Target, a DUF1842 domain-containing protein from Citromicrobium: MAEVGYYIVDLEVAPEGGAMPGAPNLTLKLGVNATNGEVNGQVTLTQAVQGGEHEFPVSGSIHHTGFGEDSLLVSLTGYYAQSVPPPAIGTYLVPFSAALAVDKSWNGTGSYTFGHNRMSRCNVTSTGS

Starting design, a 63-residue minibinder: SLSEEQQKKNQKMQKMMQELQKEMEEMIEEFEKKGPNASKDDFDKFVEELDEMMDNHMEAMLQ

Predicted structure:
Amino acid sequence: MAEVGYYIVDLEVAPEGGAMPGAPNLTLKLGVNATNGEVNGQVTLTQAVQGGEHEFPVSGSIHHTGFGEDSLLVSLTGYYAQSVPPPAIGTYLVPFSAALAVDKSWNGTGSYTFGHNRMSRCNVTSTGS
Amino acid sequence: SLSEEQQKKNQKMQKMMQELQKEMEEMIEEFEKKGPNASKDDFDKFVEELDEMMDNHMEAMLQ
Repeated sequence: MAEVGYYIVDLEVAPEGGAMPGAPNLTLKLGVNATNGEVNGQVTLTQAVQGGEHEFPVSGSIHHTGFGEDSLLVSLTGYYAQSVPPPAIGTYLVPFSAALAVDKSWNGTGSYTFGHNRMSRCNVTSTGS
Repeated sequence: SLSEEQQKKNQKMQKMMQELQKEMEEMIEEFEKKGPNASKDDFDKFVEELDEMMDNHMEAMLQ
């Protein structure tokens, strides 16, 4: 079952009701170690505003719950640096977290937060190109 | 200095992120105990509780 165990998934996370103008877009490239359940990857978070594109690492874990078809639960955390507005100089960290509930094909639902923003009830789809 | 103060804030943020990750995993493991016997309502409530906990942690980190 988990005897050989590193694989990569590419995911898109988008709101169920469809994106509104200016809504964030989230994609994930995750490396999954099936032997120990560790997950590491890269987030691309895009908002249709100036300075709204962020690419940063995340890490977390995958758990098999046995619940229904969406039996894989994934928890992820990370952060990205945001520049302060000019004329000040410096950066601060913006926290990111995500929770996904997906089936064996990595399709399902999820939610994520970044800074003061919460995106609940998203669809998670594998884009596997 | 400003750089030193920001480094301390970053380290605090990183520790709080580790705590958040641990709490998410603990909640998932608790739900796992119900796993095959969970209802759709159990799962929906779990998701709402998880989202609320994540929001609360994020708000605390940003204060």

The binder lays two helices across the target's β-strands. The site runs from target Tyr79, Leu93 and Pro95 to His63, Leu73 and a loop bearing Thr65 and Phe67, with Arg118 on one flank. All structures and binding outcomes here are computed, not measured. Each mutant alters the reference, the best binder so far, and is compared with it.

## Mutant 1

Is Phe31His + Met61Trp expected to increase affinity?

No; a large decrease is expected. Binder Phe31 rests against target Thr65 and Phe67, and binder Met61 against target Pro95. Histidine is more polar and tryptophan bulkier, so either could disturb the fit, but the mutant cannot be placed reliably on the target.

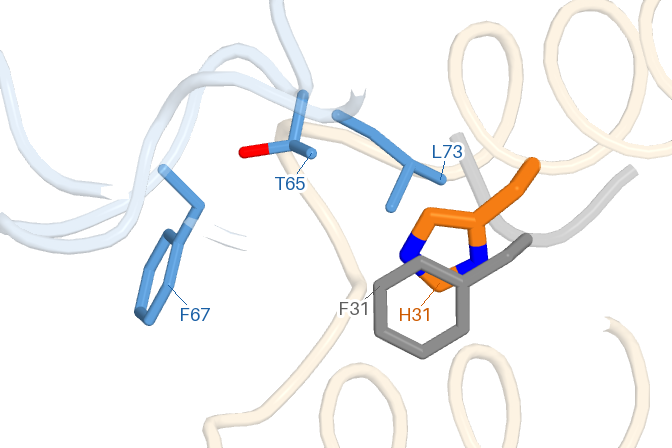
Phe31His, with the old side chain gray, the new one orange, and target Thr65, Phe67 and Leu73 blue. Dashes in these pictures mark polar contacts in a single prediction; the description keeps to bonds found in a majority of the models.

## Mutant 2

Does Phe31Gly + Ala38Val outperform the reference in predicted binding?

No, it falls far short. Glycine removes the ring beside target Phe67, while valine enlarges another binder residue touching it. With no dependable model of the complex, the two effects cannot be separated.

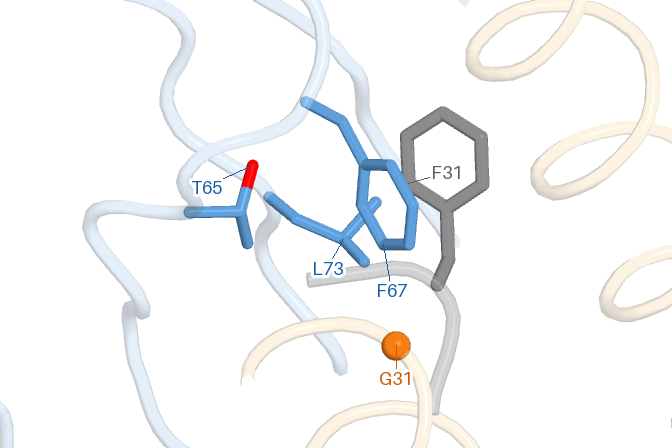
Phe31Gly beside target Thr65, Phe67 and Leu73.

## Mutant 3

What is the call on Phe31Gly + Glu59Phe: keep, cut or indifferent?

Cut; predicted binding worsens sharply, and the binder's placement is again uncertain. Binder Glu59 has no lasting contact to lose, so suspicion falls on the missing ring, though the added phenylalanine may contribute.

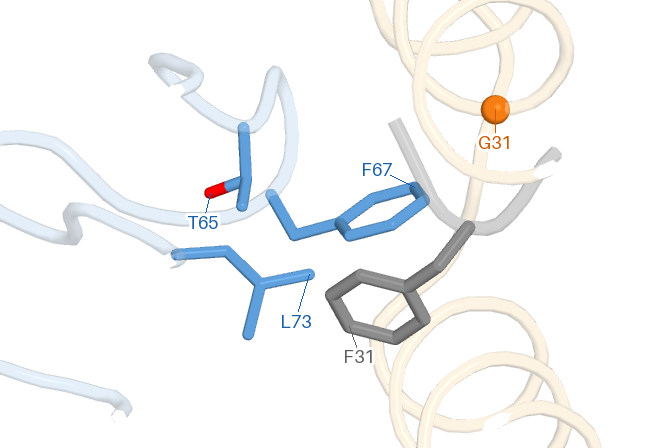
Phe31Gly with target Thr65, Phe67 and Leu73.

## Mutant 4

What does Met61Lys + Leu62Phe do to the modelled interaction?

It loosens it. Both original residues lie against target Pro95. Lysine gives up that contact, while phenylalanine keeps it but loses target Gly115 and His116. Binder Asn10 and Gln14 also disengage, although Met13 reaches target Tyr79. This patch may prefer flexible, nonpolar side chains.

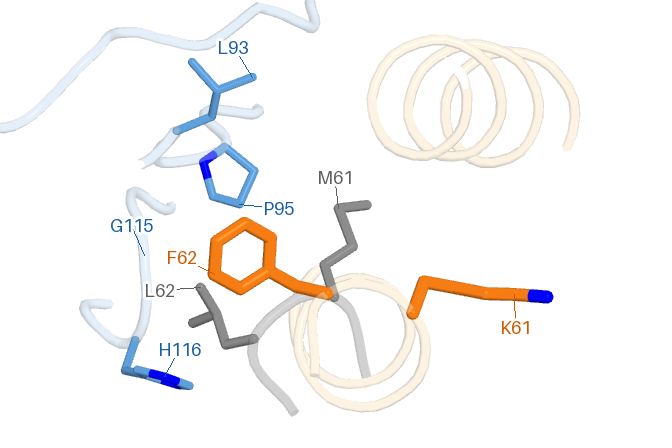
Met61Lys + Leu62Phe near target Leu93, Pro95, Gly115 and His116.

## Mutant 5

Is Pro36Gly expected to raise affinity?

No; a decrease is expected. This proline in the binder's loop only grazes target Thr65 and Gly66. With glycine, binder Phe31 loses target Phe67, though binder Glu32 gains a hydrogen bond to target His63. Proline's rigidity probably helps position its neighbours.

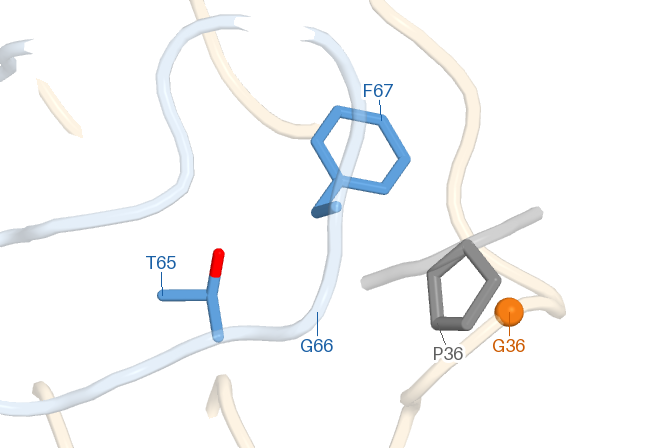
Pro36Gly beside target Thr65, Gly66 and Phe67.

## Mutant 6

Does Glu48Asp beat the reference in predicted binding?

No, they perform alike. Neither acid holds a contact with the target in this design, which plausibly explains why shortening it matters little. The starting design remains the reference.

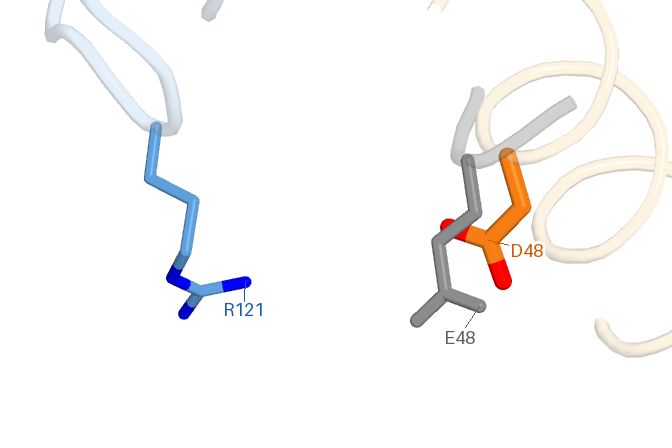
Glu48Asp with target Arg121.

## Mutant 7

Keep, cut or indifferent for Phe31Met + Glu59Thr?

Cut; computed binding is much worse. Methionine fails to take over the ring's contacts with target Thr65 and Phe67, and binder position 59 stays out of the interface. Hydrophobicity alone seems insufficient at binder position 31, although that mutation is not tested separately.

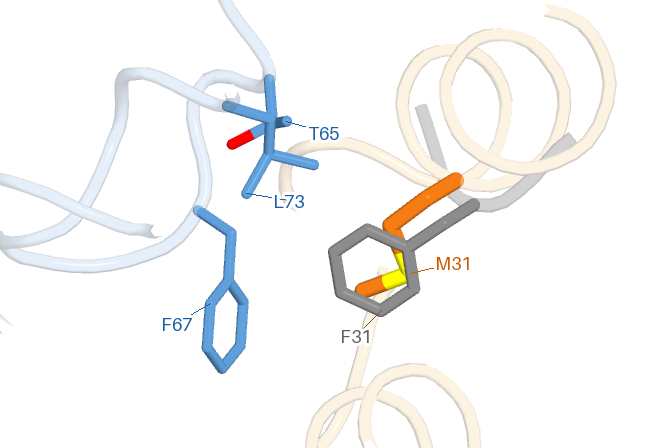
Phe31Met near target Thr65, Phe67 and Leu73.

## Mutant 8

How does Pro36Glu affect the predicted interaction?

It weakens it. Glutamate merely brushes target Gly66, and the binder even gains contacts elsewhere, with target Tyr79 and Arg118, so contacts do not explain the loss. As with glycine, a less constrained binder loop may be responsible.

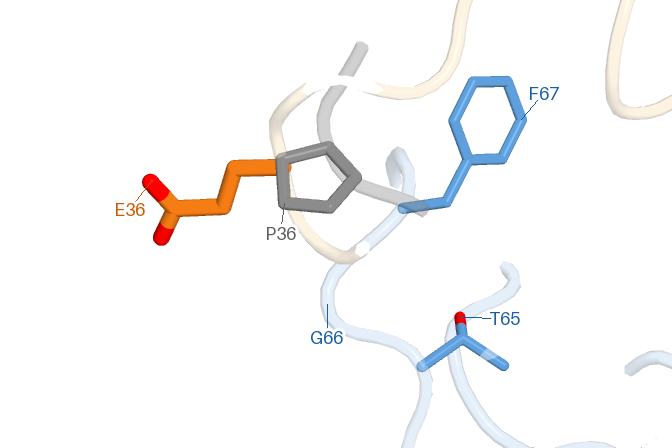
Pro36Glu beside target Thr65, Gly66 and Phe67.

## Mutant 9

Should we expect higher affinity from Asp51Ser?

No; a large drop is expected. Binder Asp51 hydrogen-bonds to target Ser111, which the shorter, neutral serine scarcely reaches. Far away, binder Phe31 and Ala38 both lose target Phe67, suggesting that the aspartate helps seat the whole binder.

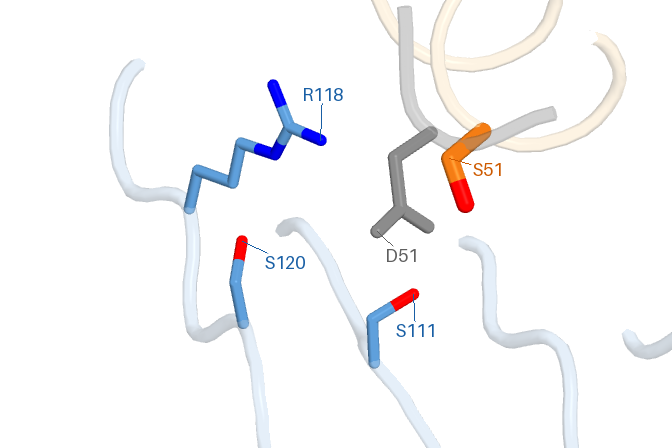
Asp51Ser with target Ser111, Arg118 and Ser120.

## Mutant 10

Does Ile28Pro outdo the reference in modelled binding?

No, it underperforms. Proline still touches target His63 and Leu73, but binder Gln21 loses hydrogen bonds to target Ser75 and the Thr77 backbone, and binder Glu25 loses its bond to target Ser61. Lacking a backbone NH, proline probably distorts the first helix.

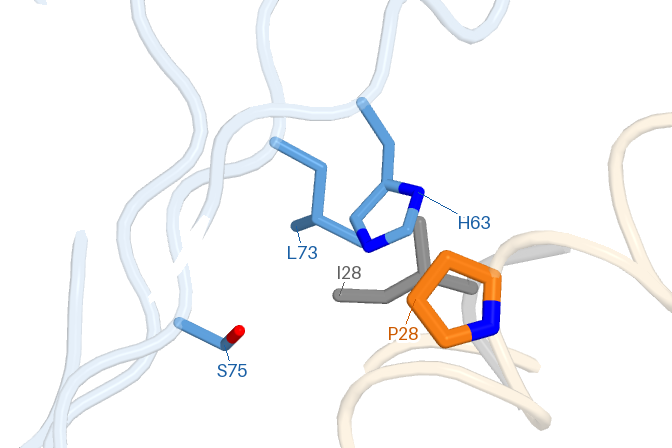
Ile28Pro near target His63, Leu73 and Ser75.

## Mutant 11

What is the verdict on Glu25Asp: keep, cut or indifferent?

Keep; predicted binding improves. Glutamate hydrogen-bonds to target Ser61, whereas aspartate bonds to target His63 and Ser75 and nestles against the histidine. The charge is unchanged, so the shorter reach apparently suits this polar cluster. This mutant becomes the reference.

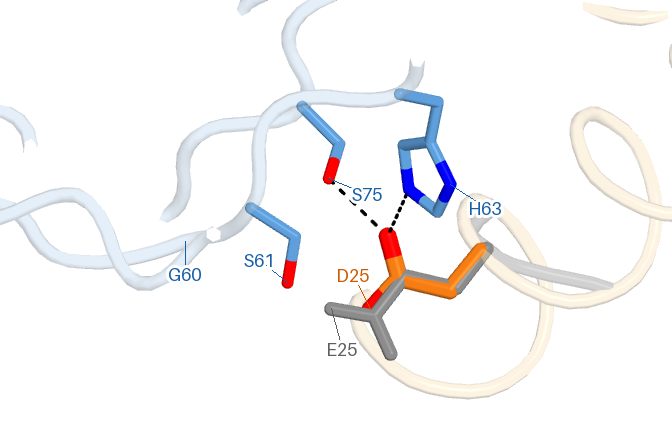
Glu25Asp with target Gly60, Ser61, His63 and Ser75.

## Mutant 12

What does Ala38Pro do to the computed interaction?

It loosens it greatly. Proline retains alanine's contact with target Phe67, but binder Phe31 loses its own. New hydrogen bonds to the backbone of target His64 and Gly66 do not compensate. Proline may force an awkward shape on the binder's loop, though the contacts hardly explain so large a loss.

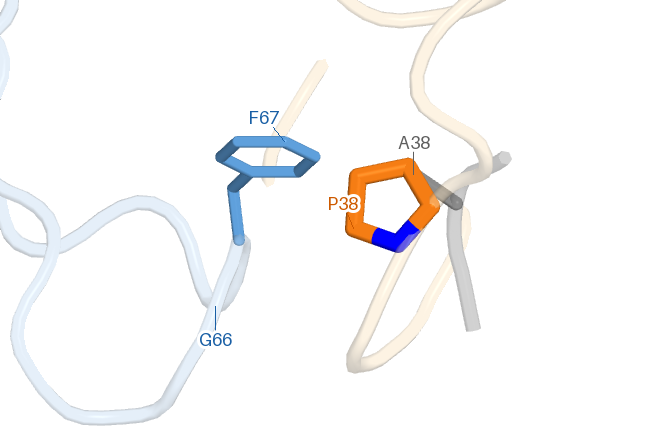
Ala38Pro beside target Gly66 and Phe67.

## Mutant 13

Is Gly35Asn + Glu48Asp expected to increase affinity?

Yes, an increase is expected, and both mutations join the reference. Binder Asn35 gives up glycine's faint contact with the target loop, while binder Asp48 forms a new salt bridge with target Arg121. Binder Phe31 shifts from target Thr65 and Phe67 to Leu73, binder Ala38 leaves Phe67, and binder Phe43 meets target Thr65 and Ser71.

Glu48Asp alone is neutral in the starting design, so any benefit from it probably depends on binder Asn35, Asp25 or both.

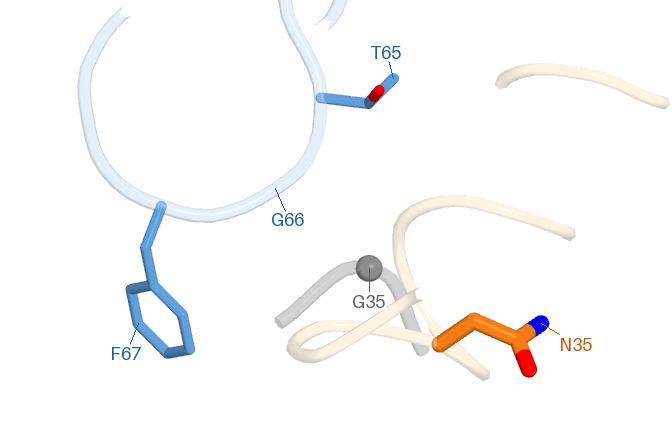
Gly35Asn near target Thr65, Gly66 and Phe67.

## Mutant 14

Does Asp51Gln + Asp55Ser surpass the reference in predicted binding?

No, it does worse. In the reference, both aspartates form salt bridges with target Arg118, which the neutral replacements cannot do. Binder Gln51 adds hydrogen bonds to the backbone of target Tyr112 and Met119, and binder Glu52 pairs with the arginine instead, but these seem poor substitutes.

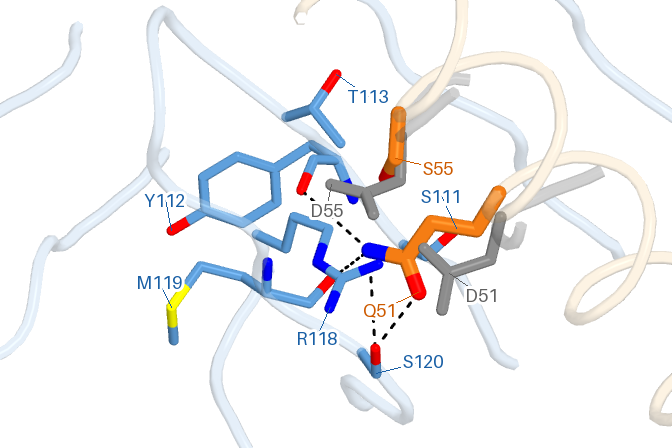
Asp51Gln + Asp55Ser with target Ser111, Tyr112, Arg118, Met119 and Ser120.

## Mutant 15

Keep, cut or indifferent for Asn10Asp + Leu62Ala?

Indifferent; modelled binding is flat, and the reference stands. Binder Asp10 stays against target Leu93 and adds a hydrogen bond to its backbone. Alanine loses leucine's contacts with target Pro95 and Gly115 and only skims His116. Gain and loss may cancel.

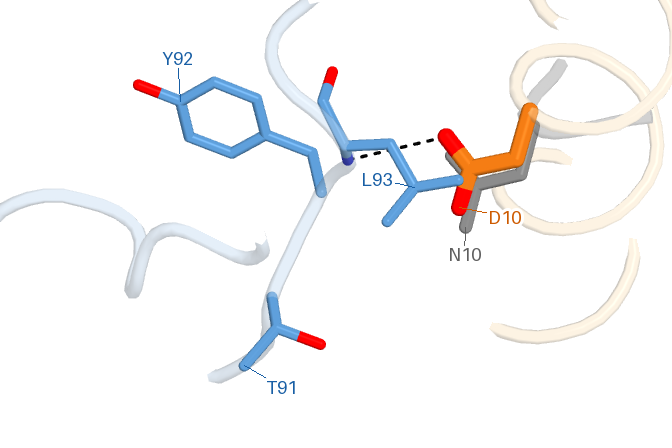
Asn10Asp beside target Thr91, Tyr92 and Leu93.

## Mutant 16

How does Gln14Lys + Glu32Leu change the predicted interaction?

It tightens it, and both mutations are carried forward. Binder Glu32 touches target Thr65, whereas leucine also reaches target His63 and Leu73, extending the nonpolar patch around binder Ile28 and Phe31. Binder Lys14 loses glutamine's hydrogen bond to target Tyr79 but lies against both that ring and target Leu93. Binder Glu29 also gains a hydrogen bond to target His63. Broader packing is the likely cause, and either mutation could supply it.

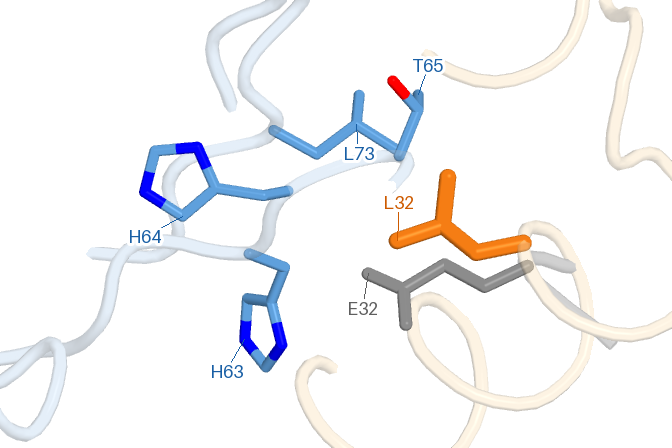
Glu32Leu with target His63, His64, Thr65 and Leu73.

## Mutant 17

Is higher affinity expected from Glu23Lys + Asp55Ala?

No; little change is expected, and neither mutation is kept. Binder position 23 stays clear of the target. Binder Ala55 still touches target Arg118 but cannot form the salt bridge. That bridge appears dispensable, hinting that the loss with Asp51Gln + Asp55Ser owes more to position 51.

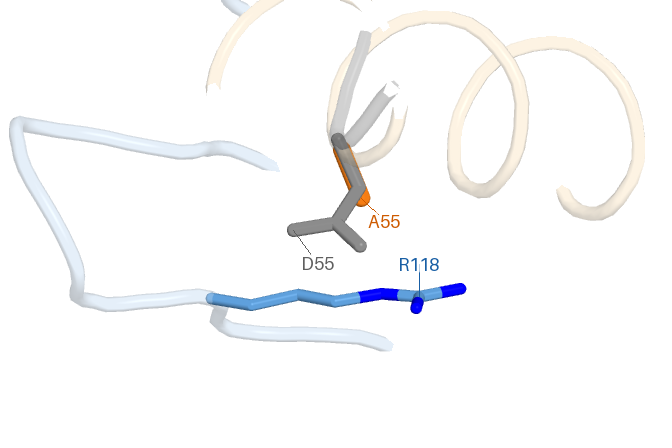
Asp55Ala beside target Arg118.

## What the target wants

The best design carries Gln14Lys + Glu25Asp + Glu32Leu + Gly35Asn + Glu48Asp and is predicted to bind far better than the starting design, with a confidently modelled interface.

Its sequence: SLSEEQQKKNQKMKKMMQELQKEMDEMIEEFLKKNPNASKDDFDKFVDELDEMMDNHMEAMLQ

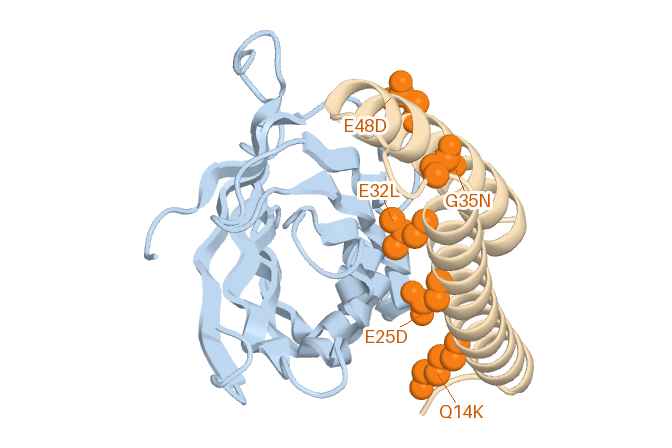
The final complex, with the target pale blue, the binder pale orange and the mutated side chains as orange spheres.

The predictions favor broad nonpolar coverage of the strands. Binder Ile28, Phe31, Leu32, Phe43 and Phe46 gather around target Leu73. Binder Met13, Met17, Met58, Met61 and Leu62 surround target Pro95, with binder Met54 covering target Ser97 to Ala99 and the long chain of binder Lys14 against target Tyr79 and Leu93.

Around this packing, they favor polar side chains of suitable length: binder Gln21 for target Ser75 and Thr77, and a short acid at binder position 25 for target His63 and Ser75. Binder Asp48 and Asp51 pair with target Arg121 and Arg118, respectively, while the charge at binder position 55 seems optional.

Within the binder, the predictions argue against replacing Pro36, introducing proline at 28 or 38, and trading Asp51 for serine. They also disfavor Met61Lys + Leu62Phe. Every mutant lacking Phe31 fares far worse, although each carries a second mutation, so an aromatic, nonpolar ring is the safer choice there.